Biochemist: The site on this bacterial iron-sulfur cluster repair di-iron protein poses a mixed chemical problem: methionines, prolines, a leucine and a phenylalanine lie among lysines, glutamines and acidic residues. How does a 73-residue minibinder accommodate both kinds of surface?

The target is: MIHVISFIRVETPSCLQKNHFIYQEEQAMTTTQLESLTIKDIVTQDFQTAAIFEKHSLDFCCRGGKTVEEACRERGIAPEIIFAELMHVTPATSGGLSRFGQWDADFLIDYIVANHHKYVSKMIPVILAHTQKVASVHGERHPEVIRIASLFQGVAADLTQHMQKEELMLFPYIKHLLNAKRTGSVHQQPPFGSAQNPIRMMMQEHQKAGDELYEIRSLSNSYAPPEDACTTYRVSYGELQEFERDLHQHVHLENNILFPEAVRLEAQLNGQSQS

The starting binder is: SPEEEIEVIENEIEFNENQVKFAEDFLKGLKKQPGSSRNKQQMKFFEKLKKQKKAKAKRLRKQRRKIKRAMRQ

Computed backbone of the complex, before any changes:
Amino acid sequence: MIHVISFIRVETPSCLQKNHFIYQEEQAMTTTQLESLTIKDIVTQDFQTAAIFEKHSLDFCCRGGKTVEEACRERGIAPEIIFAELMHVTPATSGGLSRFGQWDADFLIDYIVANHHKYVSKMIPVILAHTQKVASVHGERHPEVIRIASLFQGVAADLTQHMQKEELMLFPYIKHLLNAKRTGSVHQQPPFGSAQNPIRMMMQEHQKAGDELYEIRSLSNSYAPPEDACTTYRVSYGELQEFERDLHQHVHLENNILFPEAVRLEAQLNGQSQS
Amino acid sequence: SPEEEIEVIENEIEFNENQVKFAEDFLKGLKKQPGSSRNKQQMKFFEKLKKQKKAKAKRLRKQRRKIKRAMRQ
Repeated sequence: MIHVISFIRVETPSCLQKNHFIYQEEQAMTTTQLESLTIKDIVTQDFQTAAIFEKHSLDFCCRGGKTVEEACRERGIAPEIIFAELMHVTPATSGGLSRFGQWDADFLIDYIVANHHKYVSKMIPVILAHTQKVASVHGERHPEVIRIASLFQGVAADLTQHMQKEELMLFPYIKHLLNAKRTGSVHQQPPFGSAQNPIRMMMQEHQKAGDELYEIRSLSNSYAPPEDACTTYRVSYGELQEFERDLHQHVHLENNILFPEAVRLEAQLNGQSQS
Repeated sequence: SPEEEIEVIENEIEFNENQVKFAEDFLKGLKKQPGSSRNKQQMKFFEKLKKQKKAKAKRLRKQRRKIKRAMRQ
């Protein structure tokens, strides 16, 4: 068994005269555990592993319900390569990707909005301008960039509405559930019946966006600009690549951590109201 | 192929119609609750969403009819 030591920084609230570091010994996942876990569970236990799966184009967000061996078999990758890389991920090496599965839902929501929704909202107009410019200048010689611009326009419109639905409707309800649990109060019936209804819609929207970004990756030959690409062309491919990478992390936090926790909270509150 | 294009369009129609159905059910549920500023924001947003998704589904059905006519020639 490999022991992983994580660092938890505790600050004394009054005057902030010193910081206390509390070292917690955490068990690393064994090879046997890694073999039995799904990819989404591996990333949930240690978010640092997401970079390994991203590097090898192994889905950990929408279709992360496969084991490493199953996903590797589908891609023609020797799973020993992935297991070796996973075994090298330690808290001391990377300096602190979080274990988001241990976060309260309200704190996780605030993180998603501040880090992922804000990033998406910032980058959409930038990537729209760049992809449309590339399509107009280079589309005759490189017709794939016309399709890339069209796909991204759809992704941008859909994700904008998607995040608005989450922030206006779903996330406030999840915070309400958590508050009701903390105070022991009876939660109010939502207009949509149960969390499952909007969660199903959000997950379908995630799948559609992920599929469209995968098509962009394919059309761009994995974001490899041609030799005659101008600066804007090269920049746009880098921006698209980072946008896809960010979306995979963003969707993982929602699909595999937040949404299951919301369903669990709702079920607990409904069961607690019955004695 | 025209068959593949039809399948893509049909999936897109279903996607937009599911959005319309959710918006309709949500708006119905909101009307049963006491009014609030959040409810008014939600009603405005979902009425707009419903209208936009209905229009999209209509355009997709027109596109599908055009492709099917071409396939019969």

Structural biologist: All the structures and outcomes here are computed, and none is confirmed by experiment. The binder's first helix sets F22, F26 and L30 against a patch that includes target M169, P191, F192 and M201. Its second helix lays F45 and F46 along the stretch from target Q164 to M169. We compare each mutant with the reference, the best design so far, beginning with this one.

Biochemist: For F to E at binder position 22, which way does binding move?

Structural biologist: Downward, in the prediction. F22 nestles among target M169, F192, N197, P198 and M201, and the mutant has no reliable placement on the target. A carboxylate probably costs too much to bury in such nonpolar surroundings.

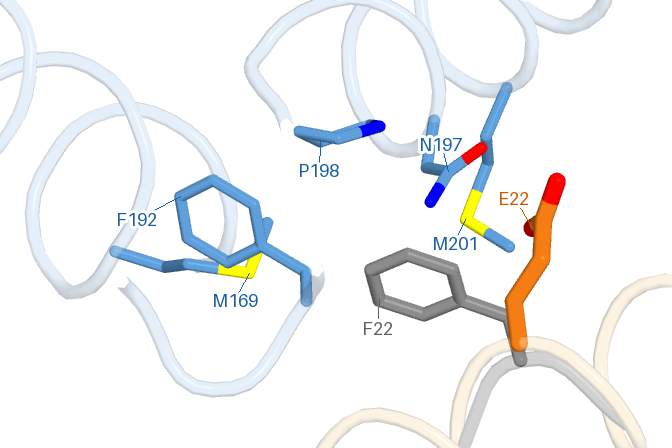
F to E at position 22, overlaid on the reference pose, with the old side chain gray, the new one orange, and target M169, F192, N197, P198 and M201 blue. Dashes in these pictures mark polar contacts in a single prediction; some don't hold up in repeat predictions, and the text doesn't count them.

Biochemist: If I pass over Q to M at position 19, do I miss a better binder?

Structural biologist: No, predicted binding falls sharply. Q19, on the first helix, hydrogen-bonds to target K165 and E205 and rests against M201. With methionine the pose is uncertain, perhaps because those charged neighbours lose a polar partner.

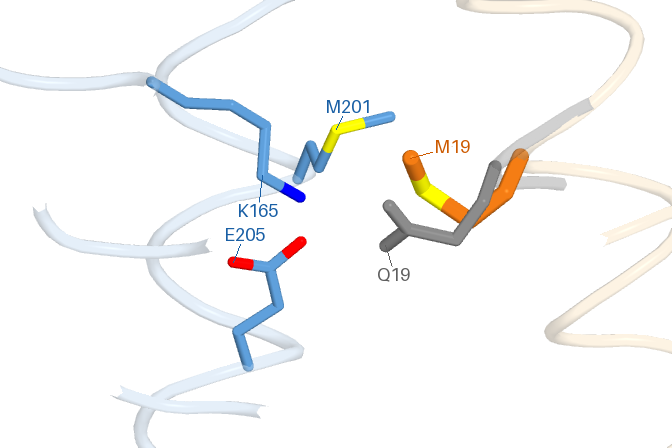
Q to M at position 19, overlaid on the reference pose, with target K165, M201 and E205.

Biochemist: What does D to R at position 25 do to the strength of the complex?

Structural biologist: It is predicted to weaken it greatly. D25, on the first helix, only grazes target P191, and the mutant has no dependable pose. The edit reverses a charge, but the contacts don't explain the loss.

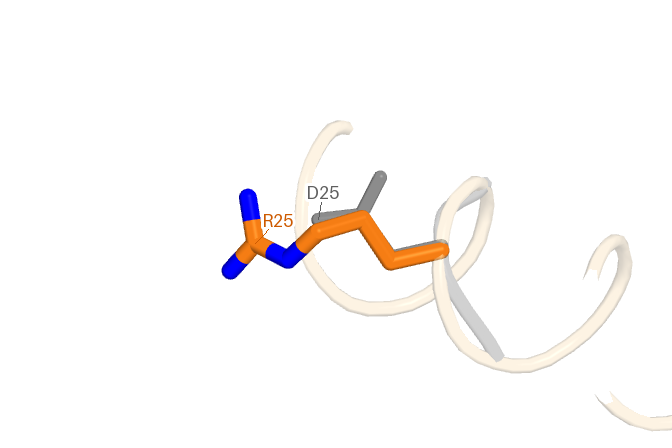
D to R at position 25, overlaid on the reference pose.

Biochemist: With Q to V at position 19, is binding going to be worse?

Structural biologist: Yes, far worse in the model, with no settled pose. Valine is short, branched and nonpolar, so it cannot replace glutamine's hydrogen bonds to target K165 and E205. That again suggests a need for polarity here.

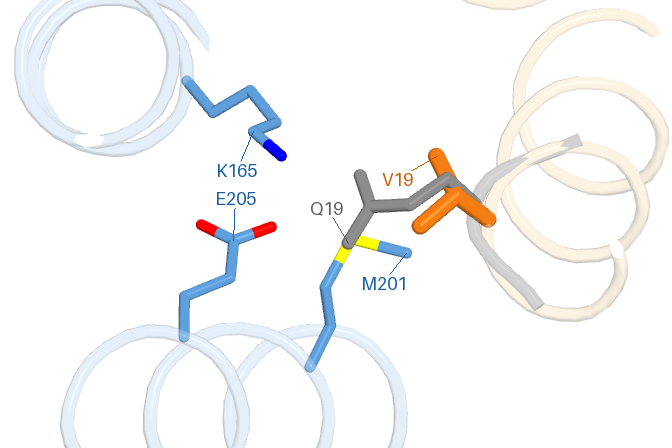
Q to V at position 19, overlaid on the reference pose, with target K165, M201 and E205.

Biochemist: Where does L to I at position 30 land relative to the reference?

Structural biologist: Far below it in predicted binding. L30, on the first helix, leans on target P191, while the mutant cannot be placed with confidence. Isoleucine branches closer to the backbone, which may disturb the fit or the helix, though the contacts hardly explain so large a drop.

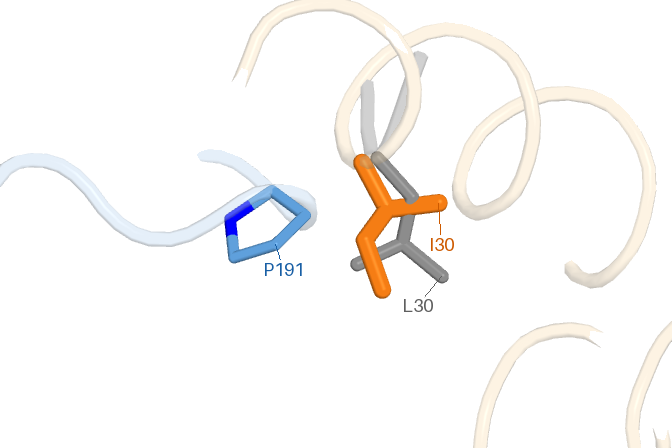
L to I at position 30, overlaid on the reference pose, with target P191.

Biochemist: How would binding shift with F to E at position 46?

Structural biologist: It is expected to weaken. F46, on the second helix, lies against target K165 and M169. Glutamate could in principle pair with the lysine, but no trustworthy pose supports that. Covering the methionine and the lysine's hydrocarbon stem seems to matter more.

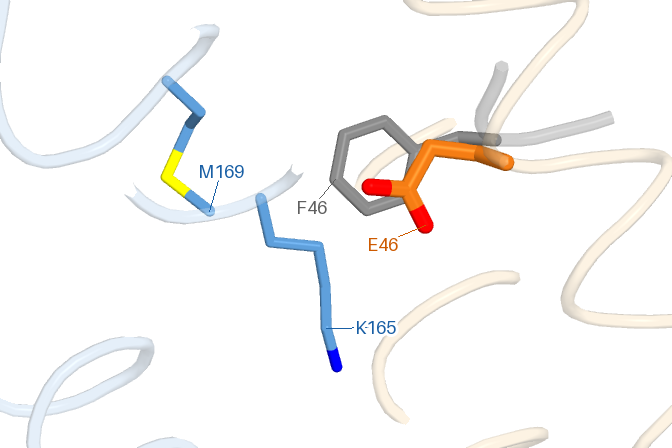
F to E at position 46, with target K165 and M169.

Biochemist: Which direction does binding take with L to W at position 49?

Structural biologist: Steeply downward, as computed. L49, on the second helix, just brushes target Q161 and K165. The much larger indole may not fit there, but the mutant's pose is too uncertain to establish a clash.

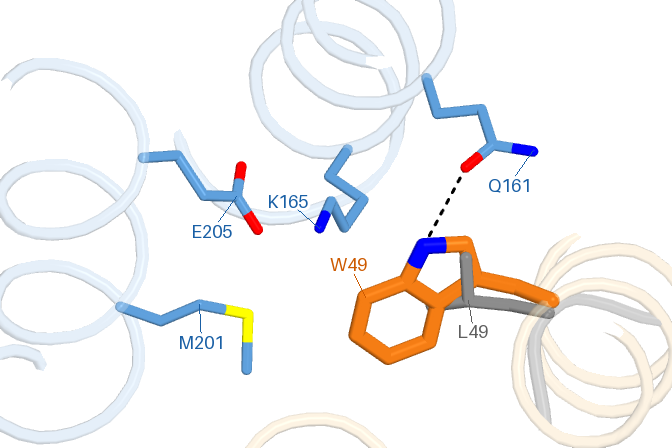
L to W at position 49, with target Q161, K165, M201 and E205.

Biochemist: If I pass over Q to N at position 42, do I miss a better binder?

Structural biologist: No, modelled binding declines steeply. Q42, on the second helix, touches target L168 and hydrogen-bonds to its backbone. Asparagine keeps the amide but is one carbon shorter, and no clear pose emerges. It may lack the reach to sit against L168.

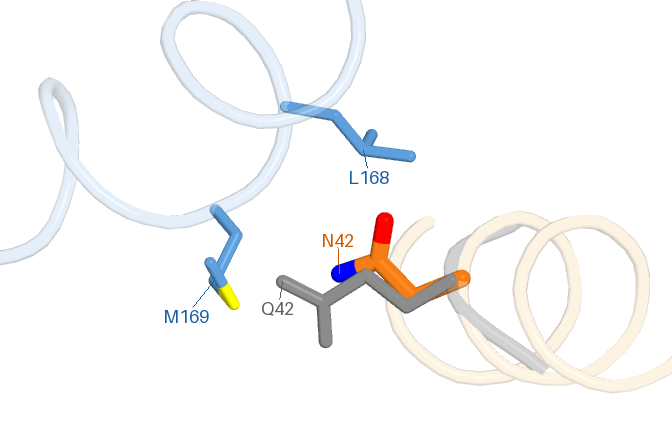
Q to N at position 42, overlaid on the reference pose, with target L168 and M169.

Biochemist: What does F to M at position 26 do to the complex?

Structural biologist: It weakens it greatly in the prediction. F26, on the first helix, covers target M169, P191 and F192, and with methionine the placement becomes doubtful. Hydrophobicity alone seems insufficient, since a flexible chain lacks the broad face that a ring offers to proline and phenylalanine.

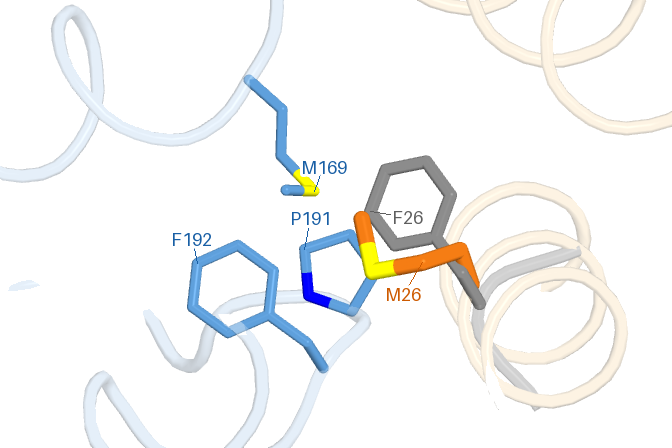
F to M at position 26, overlaid on the reference pose, with target M169, P191 and F192.

Biochemist: Is the mutant with Q to S at position 52 going to bind worse?

Structural biologist: Yes, it is predicted to bind much worse. Q52, on the second helix, hydrogen-bonds to target Q161, and the mutant has no convincing pose. Serine is probably too short to reach, though that needn't mean the hydrogen bond itself is what matters.

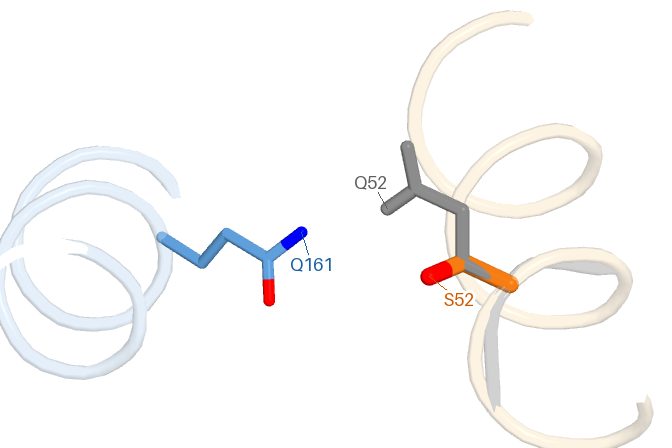
Q to S at position 52, overlaid on the reference pose, with target Q161.

Biochemist: Where does Q to S at position 33 stand against the reference?

Structural biologist: Far below it, by computation. From the binder's loop, Q33 hydrogen-bonds to the backbone of target Q189 and rests on P191. The mutant's placement is unresolved, and serine plausibly falls short of that target loop.

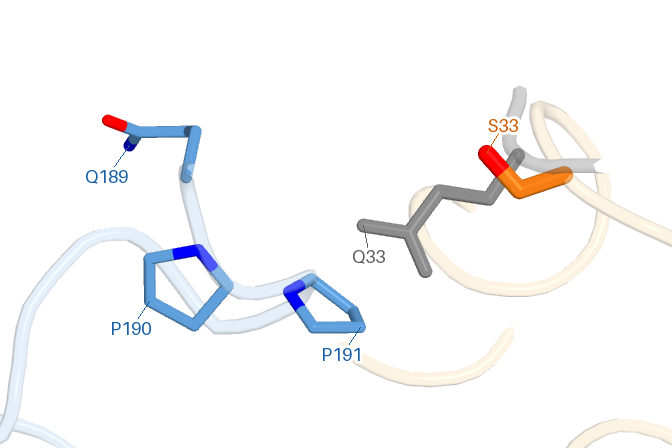
Q to S at position 33, overlaid on the reference pose, with target Q189, P190 and P191.

Biochemist: How would binding respond to F to E at position 15?

Structural biologist: The model says it would weaken. F15, on the first helix, lies across target E205 and K208, and glutamate leaves the pose in doubt. Charged residues have hydrocarbon stems that a ring can cover, and losing that cover is a likely cost.

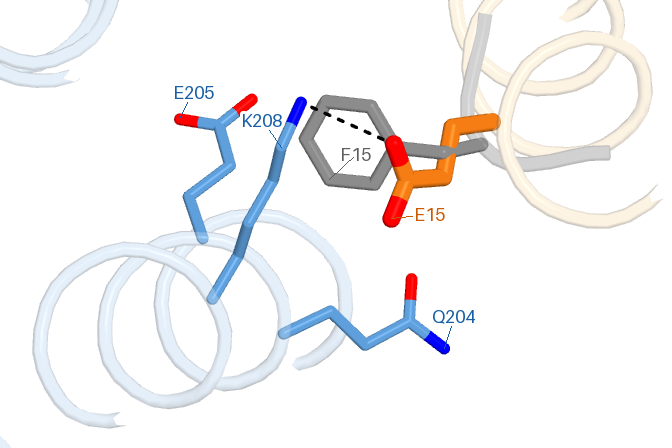
F to E at position 15, with target Q204, E205 and K208.

Biochemist: For Q to H at position 52, which way does binding go?

Structural biologist: Sharply downward in the prediction, with no reliable pose. Histidine can form hydrogen bonds, but its rigid ring may fit beside target Q161 less readily than flexible glutamine does.

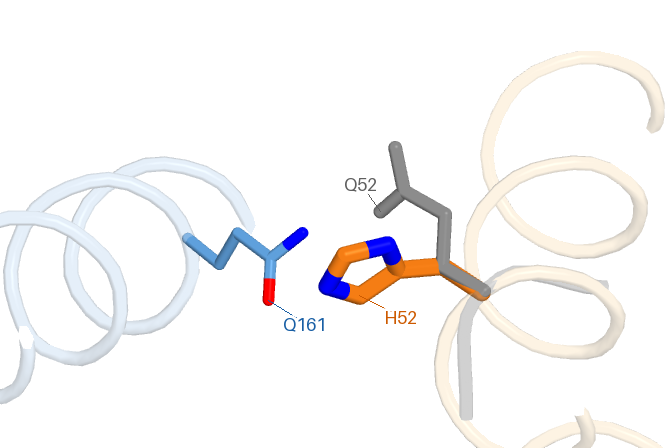
Q to H at position 52, overlaid on the reference pose, with target Q161.

Biochemist: If I pass over Q to L at position 42, do I miss a better binder?

Structural biologist: Yes, keep it. Predicted binding is far better, and this mutant becomes the reference. Leucine gives up the hydrogen bond to the backbone of target L168 but packs against both L168 and M169. Binder Q19 also loses its hydrogen bond to target E205, and binder Q33 its bond to target Q189. The wider nonpolar contact apparently outweighs those losses, which fits the poor showing of short, polar asparagine.

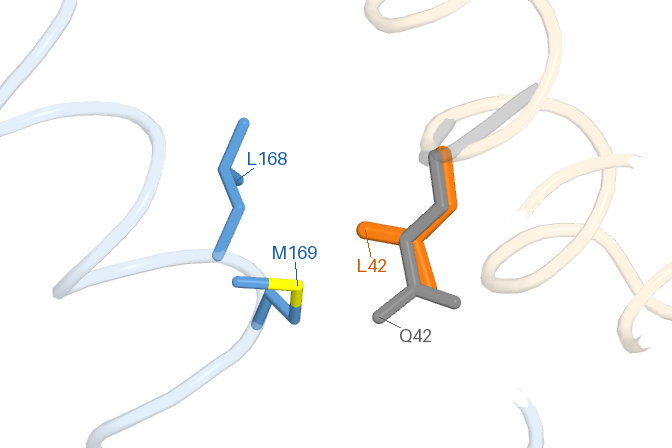
Q to L at position 42, with target L168 and M169.

Biochemist: With L42 in place, what does Q to E at position 19 do to the complex?

Structural biologist: It is predicted to strengthen it, so the reference now carries both edits. The hydrogen bond to target K165 becomes a salt bridge, and binder F15 gains contact with target Q204. E19 no longer rests on target M201 and sits near the like charge of E205, but pairing with the lysine seems worth that price. Neither methionine nor valine can offer such a pairing.

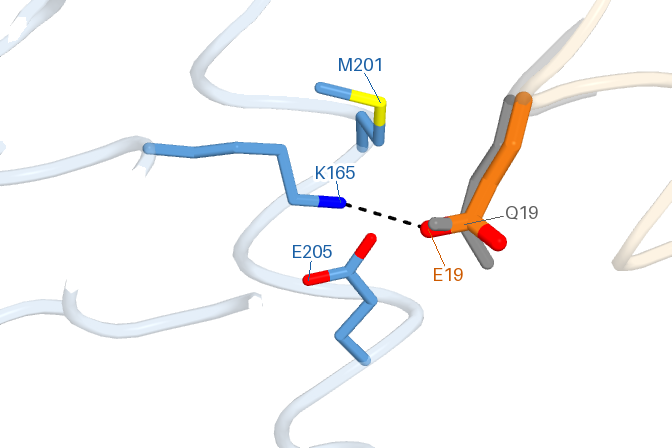
Q to E at position 19, with target K165, M201 and E205.

Biochemist: Is Q to L at position 52 going to make binding worse?

Structural biologist: No, computed binding is about equal, and the reference keeps Q52. Leucine loses the hydrogen bond and only skims target Q161, while binder L49 settles against target K165 and binder K53 gains a salt bridge with target D158. Those gains may compensate. The bond looks dispensable here, but the serine and histidine mutants lack L42 and E19, so the tolerance could reflect either leucine itself or the improved background.

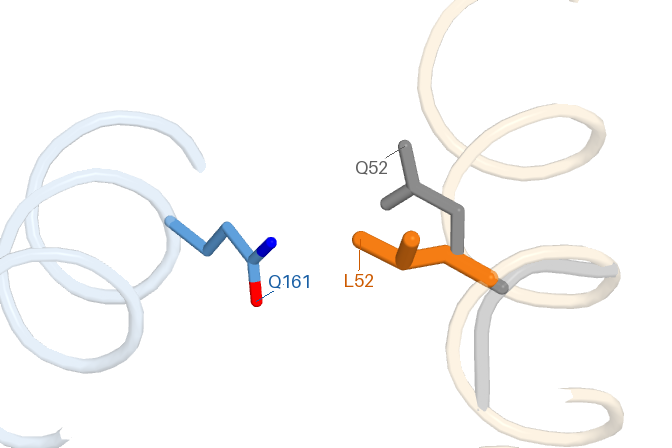
Q to L at position 52, with target Q161.

Biochemist: Where does F to Q at position 15 land relative to the reference?

Structural biologist: Below it in predicted binding, so F15 stays. The ring spans target Q204, E205 and K208, whereas glutamine scarcely reaches K208. Binder E19 picks up contact with target M201, evidently too little to compensate. Since neutral glutamine and charged glutamate both lose ground, the missing ring is the likely common cause.

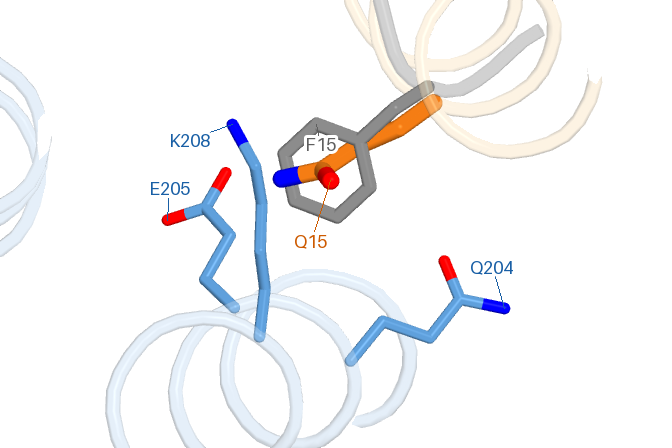
F to Q at position 15, with target Q204, E205 and K208.

Biochemist: Which design comes out best overall?

Structural biologist: The one with Q to L at position 42 and Q to E at position 19. It is predicted to bind far better than the start, and its interface is modelled with confidence.

Its sequence is: SPEEEIEVIENEIEFNENEVKFAEDFLKGLKKQPGSSRNKQLMKFFEKLKKQKKAKAKRLRKQRRKIKRAMRQ

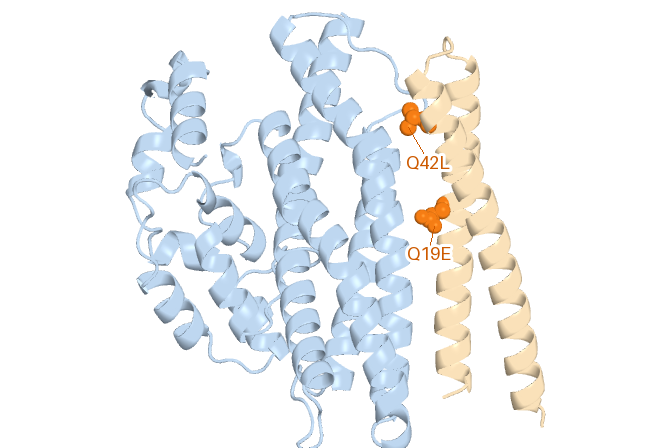
The whole final complex, with the target pale blue, the binder pale orange, and the changed side chains, E19 and L42, as orange spheres.

Biochemist: So what does this target want from a binder?

Structural biologist: The predictions favor a closely fitted nonpolar core: aromatic rings at binder positions 22 and 26 over target M169 and F192, leucine at 30 against P191, leucine at 42 on L168 and M169, and phenylalanine at 46 across K165 and M169. Around it, they favor a ring at 15 along target Q204, E205 and K208, a carboxylate at 19 for K165, and glutamine's reach at 33. Position 52 accepts glutamine or, in the final background, leucine. Binder E12, R38, F45 and K53 also make contacts, but no mutant tests them.

The predictions argue against acids in place of the rings at 15, 22 and 46, glutamine at 15, methionine at 26, nonpolar residues at 19, and shorter polar side chains at 33, 42 and 52. Arginine at 25, isoleucine at 30, tryptophan at 49 and histidine at 52 are also disfavored, at least in the starting background. Target K165 shows why placement matters: the favored design meets its charge with glutamate from position 19 while keeping a ring against it from position 46.